# Shaping a minibinder against a UspA family protein

The surface covered by the binder comprised an exposed β-strand, a neighbouring helix and nearby loops of a nucleotide-binding universal stress UspA family protein from Actinomycetes. All structures and outcomes described here were computed, and none was measured experimentally.

Target sequence: MATRVVVATDGSLESLEAARALPGLLDAAHVEEVLVVAVLSPTAAVPFRDEIGSAGRPSPGPDPTSPSYRQEAESAVAVVAAALEGWAARVRTQVRSGSAAAEIVEAAEEFRGDLIVLASGSKGLTKTVLLGSTALRVQHSAPCSVLVWRPTRT

Starting 66-residue minibinder: MKFELTEPAQRVLDLLREKLEEKKEPEPNEPFYYITETENGKYRIEMKYNKKTGKLFMDVYKLPPQ

Predicted starting complex, target first:
């Protein structure tokens, strides 16, 4: 009856808004534990976003393994986890390195997750149901059900 | 013949059902949606059940105020 939920964040405000919506969408009585996951890219092909984790500081140079990128990821998962505390009885955080979709799927497998929650990765979407590449790959490879948060259109 | 969800998919659907005003069983290969209102706004939840994998795929949109 109890579910285990993985919440992925890329450091964007959209991913934080997805987490903040969960208390209204999901019944906490059925949630056993939440794992909040962020993934650092070792190649800087997709740098970790600094919208929720940087406290307004600029990112350091192009080195994706610098302590500043890790600090931003650690802050992001902490902020997301704080948004879920009080609603979910158990919330853990994890920062991983690698390909975002692969690491999210692997985290869900290791955690024995029943549901993965992530933002779509799209900006101000049109009417089409286009997903960012991470969300699409997670849907394809996930070991469990997937919930994608899509931003409000204006 | 009745459609049956896998137990993991049913657990996820039940998690959402406690917050949704409508309780409806998904149909195979047929998308469906719910609209729900919370303290944070009004949401549309679109769902698809993949019969081959036994998993639910859900898209959640925040609707504009009306």
């Amino acid at each position: 009856m109890a579910t285990r939920v993985v919440v992925a964040t890329d450091g964007s405000l959209e991913s934080l808004e997805a987490a903040r919506a969960l208390p209204g969408l999901l019944d906490a009585a059925h949630v056993e534990e939440v794992l909040v996951v962020a993934v650092l890219s070792p190649t800087a092909a997709v740098p970790f976003r600094d919208e929720i984790g940087s406290a307004g500081r600029p990112s350091p140079g192009p080195d994706p393994t610098s302590p500043s990128y890790r600090q931003e990821a650690e802050s992001a998962v902490a902020v997301v986890a704080a948004a879920l505390e009080g609603w979910a009885a158990r919330v853990r955080t994890q920062v991983r390195s690698g390909s975002a979709a692969a690491e999210i799927v692997e985290a869900a497998e290791e955690f024995r997750g029943d549901l993965i929650v992530l933002a779509s990765g799209s900006k101000g979407l049109t009417k089409t149901v286009l997903l960012g590449s991470t969300a699409l790959r997670v849907q394809h490879s996930a070991p469990c059900s997937v919930l994608v948060w899509r931003p409000t259109r204006t | 013949m009745k459609f049956e969800l896998t137990e993991p998919a049913q657990r996820v659907l039940d998690l959402l059902r406690e917050k949704l005003e409508e309780k409806k069983e998904p149909e195979p290969n047929e998308p469906f949606y719910y609209i729900t209102e919370t303290e944070n706004g009004k949401y549309r939840i679109e769902m698809k059940y993949n019969k081959k994998t036994g998993k639910l795929f859900m898209d959640v949109y925040k609707l504009p105020p009306q």

Initially, the binder's third strand paired with the target's Val146, Val148 and Arg150 through backbone hydrogen bonds. Binder Tyr43 rested against the target's Ala21, Leu25 and Trp149, while Arg11, in the binder's helix, formed a salt bridge with target Asp114. Each variant was made from the best design so far.

## N40Y and Y61E

The variant carrying N40Y and Y61E was predicted to bind more strongly than the starting design. In a binder loop, Tyr40 lay against target Arg20, which asparagine had only grazed, plausibly because a ring offers more surface. On the third strand, Glu61 retained contact with target Arg150. The pose shifted, and both mutations were carried forward, their contributions unresolved.

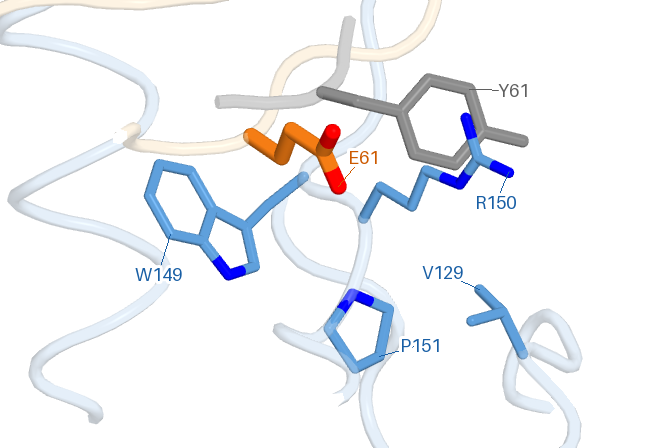
Y61E, with the old side chain gray, the new one orange, and target residues including Trp149 and Arg150 blue. These views use one predicted model apiece and draw its polar contacts as dashes; the text follows the consensus of the predictions, so the two can differ.

## E46R and K55R

Relative to the best design so far, E46R with K55R was predicted to bind far worse. Third-strand Arg55 added a hydrogen bond to the backbone of target Pro143, but second-strand Arg46 brought a positive charge near target Arg150. Repulsion may have contributed, and the binder shifted position.

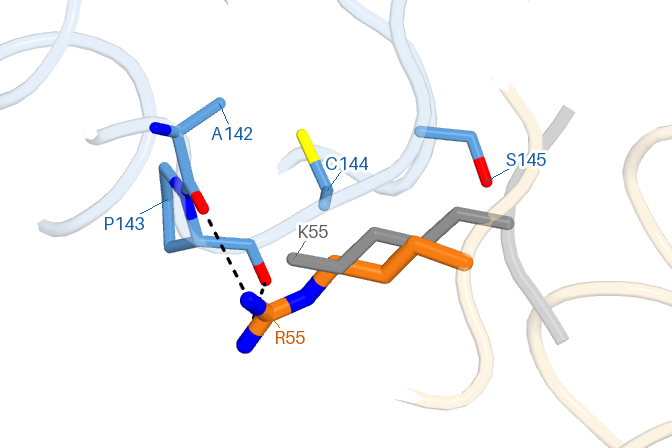
K55R beside target Ala142, Pro143, Cys144 and Ser145.

## F3L and E4Y

For F3L and E4Y, the computed change in binding was an increase. In the binder's N-terminal loop, Leu3 kept only target Asp114 among phenylalanine's former partners. Tyr4 preserved the backbone hydrogen bond to target Asp27 and contact with His30, and also reached target Met1. Its ring may have suited this patch better than glutamate, although neither mutation was isolated. Both were carried forward.

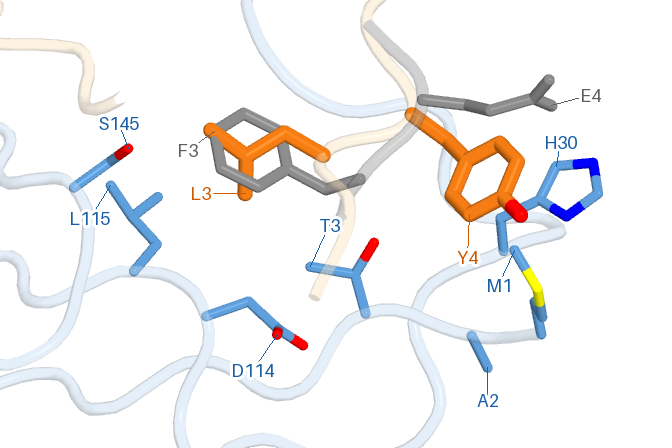
F3L and E4Y near target Met1, Thr3, His30 and Asp114.

## R11K and Y33S

When evaluated, R11K with Y33S gave much weaker predicted binding than the best design so far. Neither binder position, in the helix and first strand respectively, touched the target consistently before or after. Binder Tyr34 and Thr36 lost their hold on target Gly24, but direct contacts at the mutated sites did not explain the result.

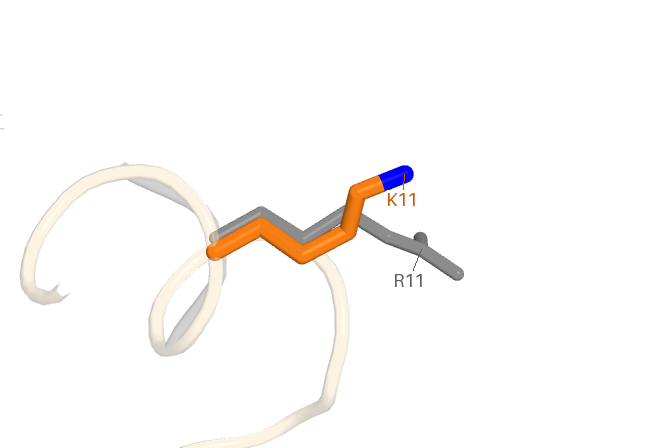
R11K, with no target residue close enough to be drawn.

## L3F and V60L

Compared with the best design so far, L3F with V60L was expected to bind worse. Binder Phe3 regained the target's Thr3, Leu26 and Ser145, and third-strand Leu60 additionally reached target Ala18 and Ala21. However, binder Tyr43 and Lys62 both lost target Trp149, suggesting that the added bulk came at its neighbours' expense.

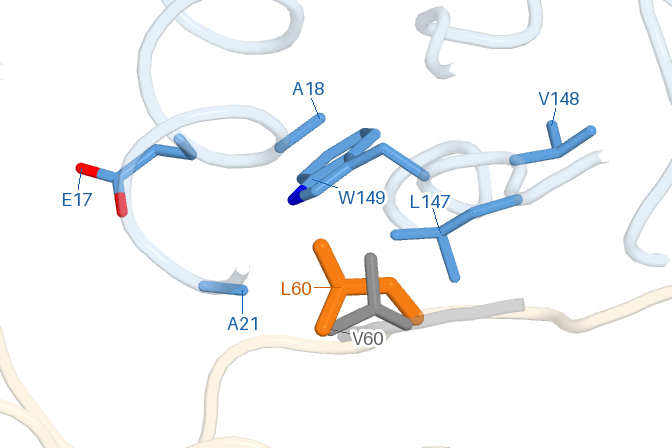
V60L among target Ala18, Ala21, Leu147 and Trp149.

## E46F and M58R

The modelled effect of E46F and M58R was a large decrease in binding. The binder could not be placed reliably, so its new contacts were unknown. Glu46 had only brushed target Arg153, whereas third-strand Met58 had lain against target Leu25 and Leu147, a hydrophobic patch probably ill suited to arginine.

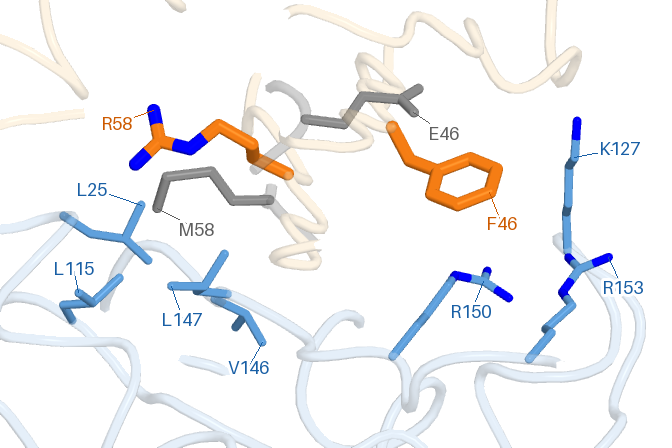
M58R and E46F with target Leu25, Leu147, Arg150 and Arg153.

## P26E and E61Y

The variant with P26E and E61Y was predicted to bind about as strongly as the best design so far. Binder loop position 26 made no lasting target contact in either form. Restored Tyr61 leaned on target Arg150 and Arg153, which glutamate had only skimmed, without evident benefit. Neither mutation was kept.

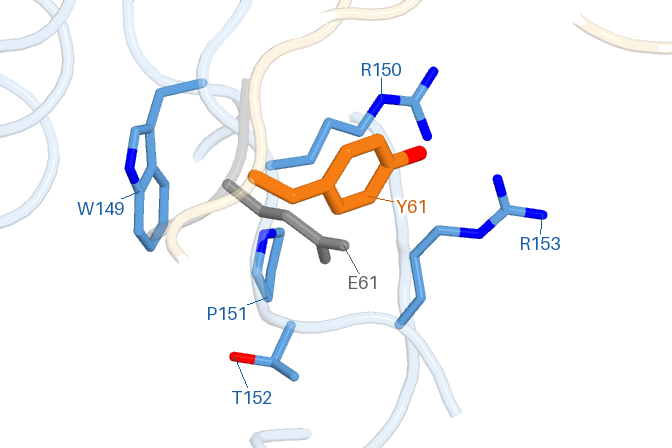
E61Y beside target Trp149, Arg150 and Arg153.

## K2L and Y4S

Relative to the best design so far, K2L with Y4S was modelled as binding far worse. Binder position 2 lost its backbone hydrogen bond to target Thr3, and Ser4 kept none of tyrosine's contacts with target Met1, Asp27 and His30. The pose shifted and the binder's helix engaged instead, apparently a poor substitute for the loop.

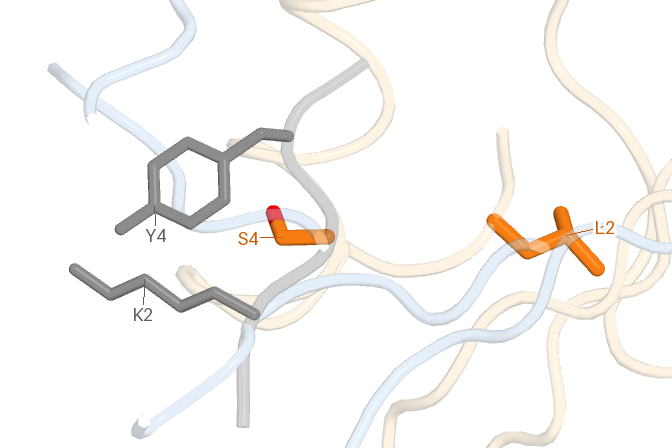
Y4S and K2L, with the old binder laid onto the new pose and no target residue near enough to draw.

## K2S and Y43Q

For K2S and Y43Q, predicted binding was essentially unchanged. Binder Ser2 retained the hydrogen bond to target Thr3, which used the binder's backbone. On the second strand, Gln43 gave up tyrosine's contacts with target Glu17, Arg20 and Trp149 but hydrogen-bonded to the backbone of target Ala21, perhaps in compensation. The pair was not retained.

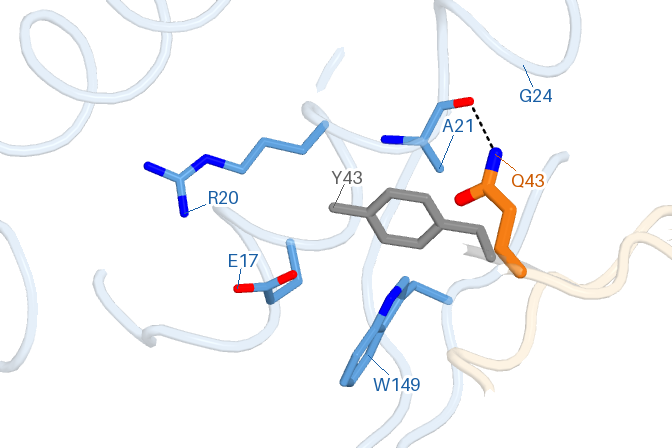
Y43Q near target Glu17, Arg20, Ala21 and Trp149.

## Y34F and Y43W

On evaluation, Y34F with Y43W roughly matched the best design so far in predicted binding. First-strand Phe34, lacking a hydroxyl, traded a hydrogen bond to target Gly24 for contact with target Leu25. Binder Trp43 covered target Glu17, Arg20 and Ala21 but lost Trp149 and the hydrogen bond to Glu17. These exchanges seemed to balance, and neither was adopted.

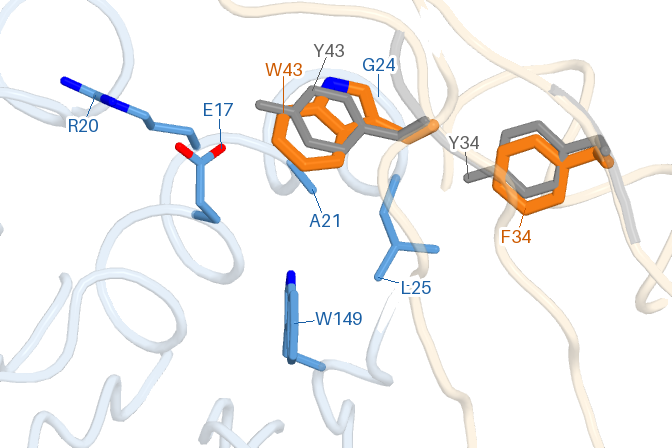
Y43W and Y34F with target Glu17, Arg20, Ala21, Gly24 and Leu25.

## T36E and K62Q

T36E and K62Q brought a large decrease in computed binding. First-strand Thr36 had sat against target Gly24, a contact the longer, charged glutamate did not maintain. Third-strand Gln62 kept target Trp149 and gained backbone hydrogen bonds but, being neutral, lost lysine's salt bridge to target Glu17. Either loss could have mattered.

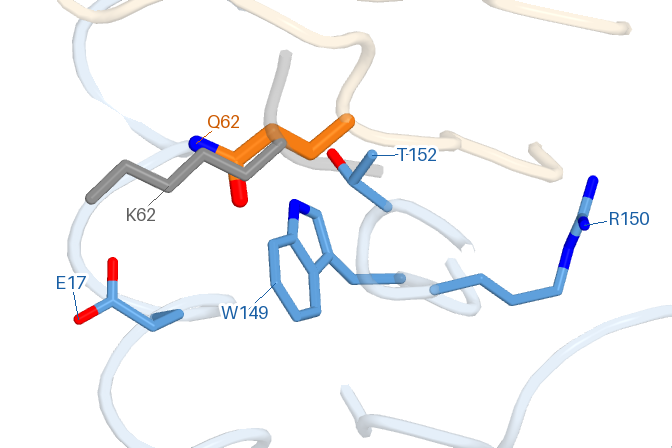
K62Q beside target Glu17, Trp149, Arg150 and Thr152.

## L3E and D59E

With L3E and D59E, the binder was predicted to bind much more weakly than the best design so far. Third-strand Glu59 preserved the salt bridge to target Arg150. Binder Glu3, however, left target Asp114, possibly through repulsion between carboxylates. The pose shifted, and the N-terminal loop lost its hydrogen bonds to target Thr3 and Asp27.

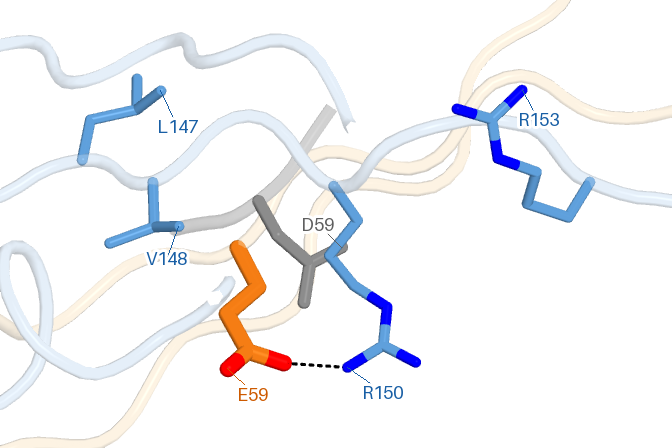
D59E near target Val148, Arg150 and Arg153.

## L3I and T36H

Against the best design so far, L3I with T36H was expected to bind far worse. Binder Ile3 touched target Leu115 instead of Asp114. His36 replaced threonine's packing against target Gly24 with a hydrogen bond, while binder Tyr34 lost its own bond there. The larger histidine may have disturbed the sheet's close fit.

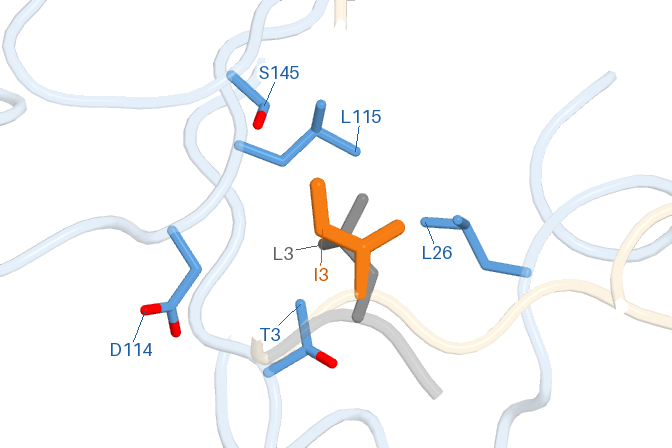
L3I among target Thr3, Leu26, Asp114 and Leu115.

## Y40F and I45P

The predicted change for Y40F and I45P was a large fall in binding. Binder Phe40 kept target Arg20 but lost both packing and hydrogen bonding with target Ala83. Pro45 still touched target Leu25, yet proline lacks an amide hydrogen and may have disrupted the binder's second strand. The effects could not be separated.

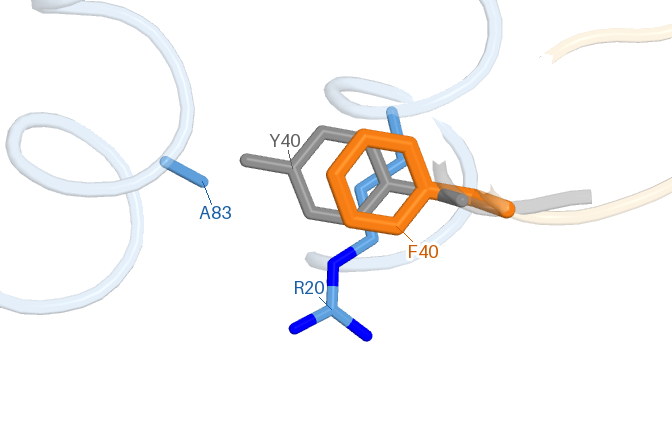
Y40F beside target Arg20 and Ala83.

## Y4H and Y40I

The variant bearing Y4H and Y40I showed far weaker modelled binding than the best design so far. Binder His4 retained target Asp27 and His30 but lost Met1, while Ile40 exchanged target Arg20 and Ala83 for Ala21. Both replacements perhaps lacked tyrosine's reach.

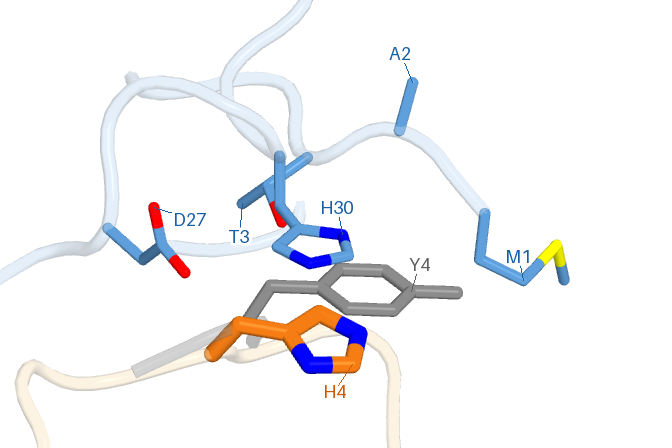
Y4H near target Met1, Asp27 and His30.

## T38D and M47N

Relative to the best design so far, T38D with M47N was predicted to bind far worse, and no dependable arrangement emerged. First-strand Thr38 had hydrogen-bonded to the backbone of target Arg20 and touched Pro23, a role probably unsuited to aspartate, which lacks a hydroxyl donor. Second-strand Met47 had scarcely reached target Leu25, though replacing it might have affected folding.

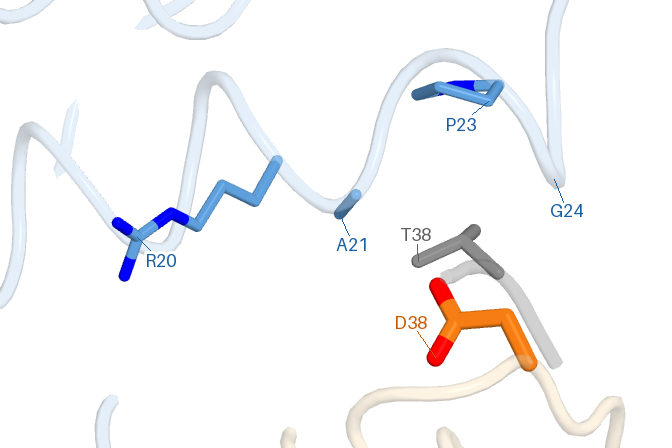
T38D with target Arg20, Ala21, Pro23 and Gly24.

## T38K and E46Q

For T38K and E46Q, computed binding decreased sharply. Binder Lys38 kept neither of threonine's partners, target Arg20 and Pro23, and Gln46 lost a marginal contact with target Arg153. This again suggested a preference for a small hydroxyl-bearing residue at position 38, without isolating it.

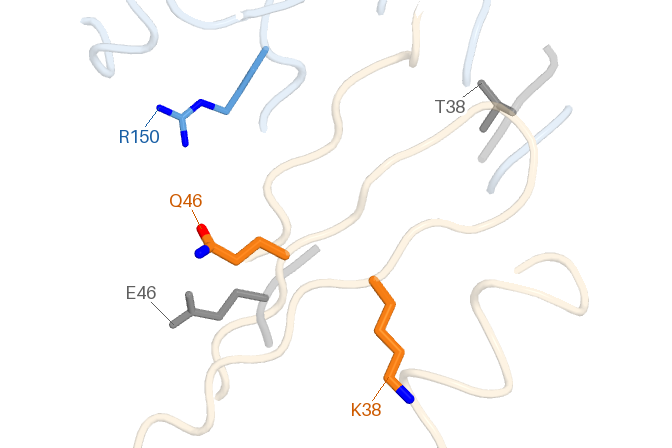
T38K and E46Q with target Arg150, the old binder laid onto the new pose.

## L3E and Y43H

Evaluated together, L3E and Y43H gave weaker predicted binding than the best design so far. Binder His43 touched target Leu25 and Trp149 but relinquished Glu17, Arg20 and Ala21. Glu3 again left target Asp114 as the pose shifted and the loop's hydrogen bonds broke, consistent with charge repulsion.

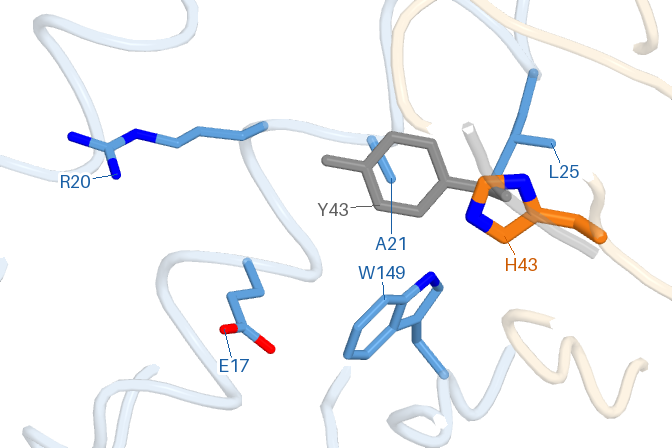
Y43H among target Glu17, Ala21, Leu25 and Trp149.

## The best design and what the target favoured

The best design overall carried F3L, E4Y, N40Y and Y61E. It was predicted to bind far better than the starting design, with a confidently modelled interface.

Final sequence: MKLYLTEPAQRVLDLLREKLEEKKEPEPNEPFYYITETEYGKYRIEMKYNKKTGKLFMDVEKLPPQ

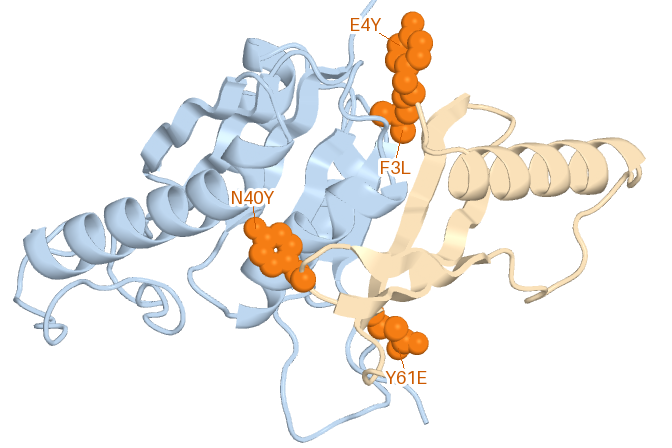
The final complex, with the target pale blue, the binder pale orange and side chains differing from the start as orange spheres.

The predictions favoured a binder strand paired with the target's edge through Leu56, Met58 and Val60, with hydrophobic side chains at 58 and 60 over target Leu147. Alongside, binder Asp59 and Lys62 complemented the charges of target Arg150 and Glu17. Over the target's helix, they favoured compact threonines at binder positions 36 and 38 and tyrosine at 40, while position 43 tolerated glutamine or tryptophan. In the binder's N-terminal loop, they favoured Leu3 beside Tyr4, which reached target Met1 and His30.

Because mutations came in pairs, the features to avoid remained inferences. The predictions disfavoured variants with an acid at binder position 3, a smaller residue at 4, charge or bulk at 36 and 38, proline at 45, arginine at 46 or 58, or no positive charge at 62.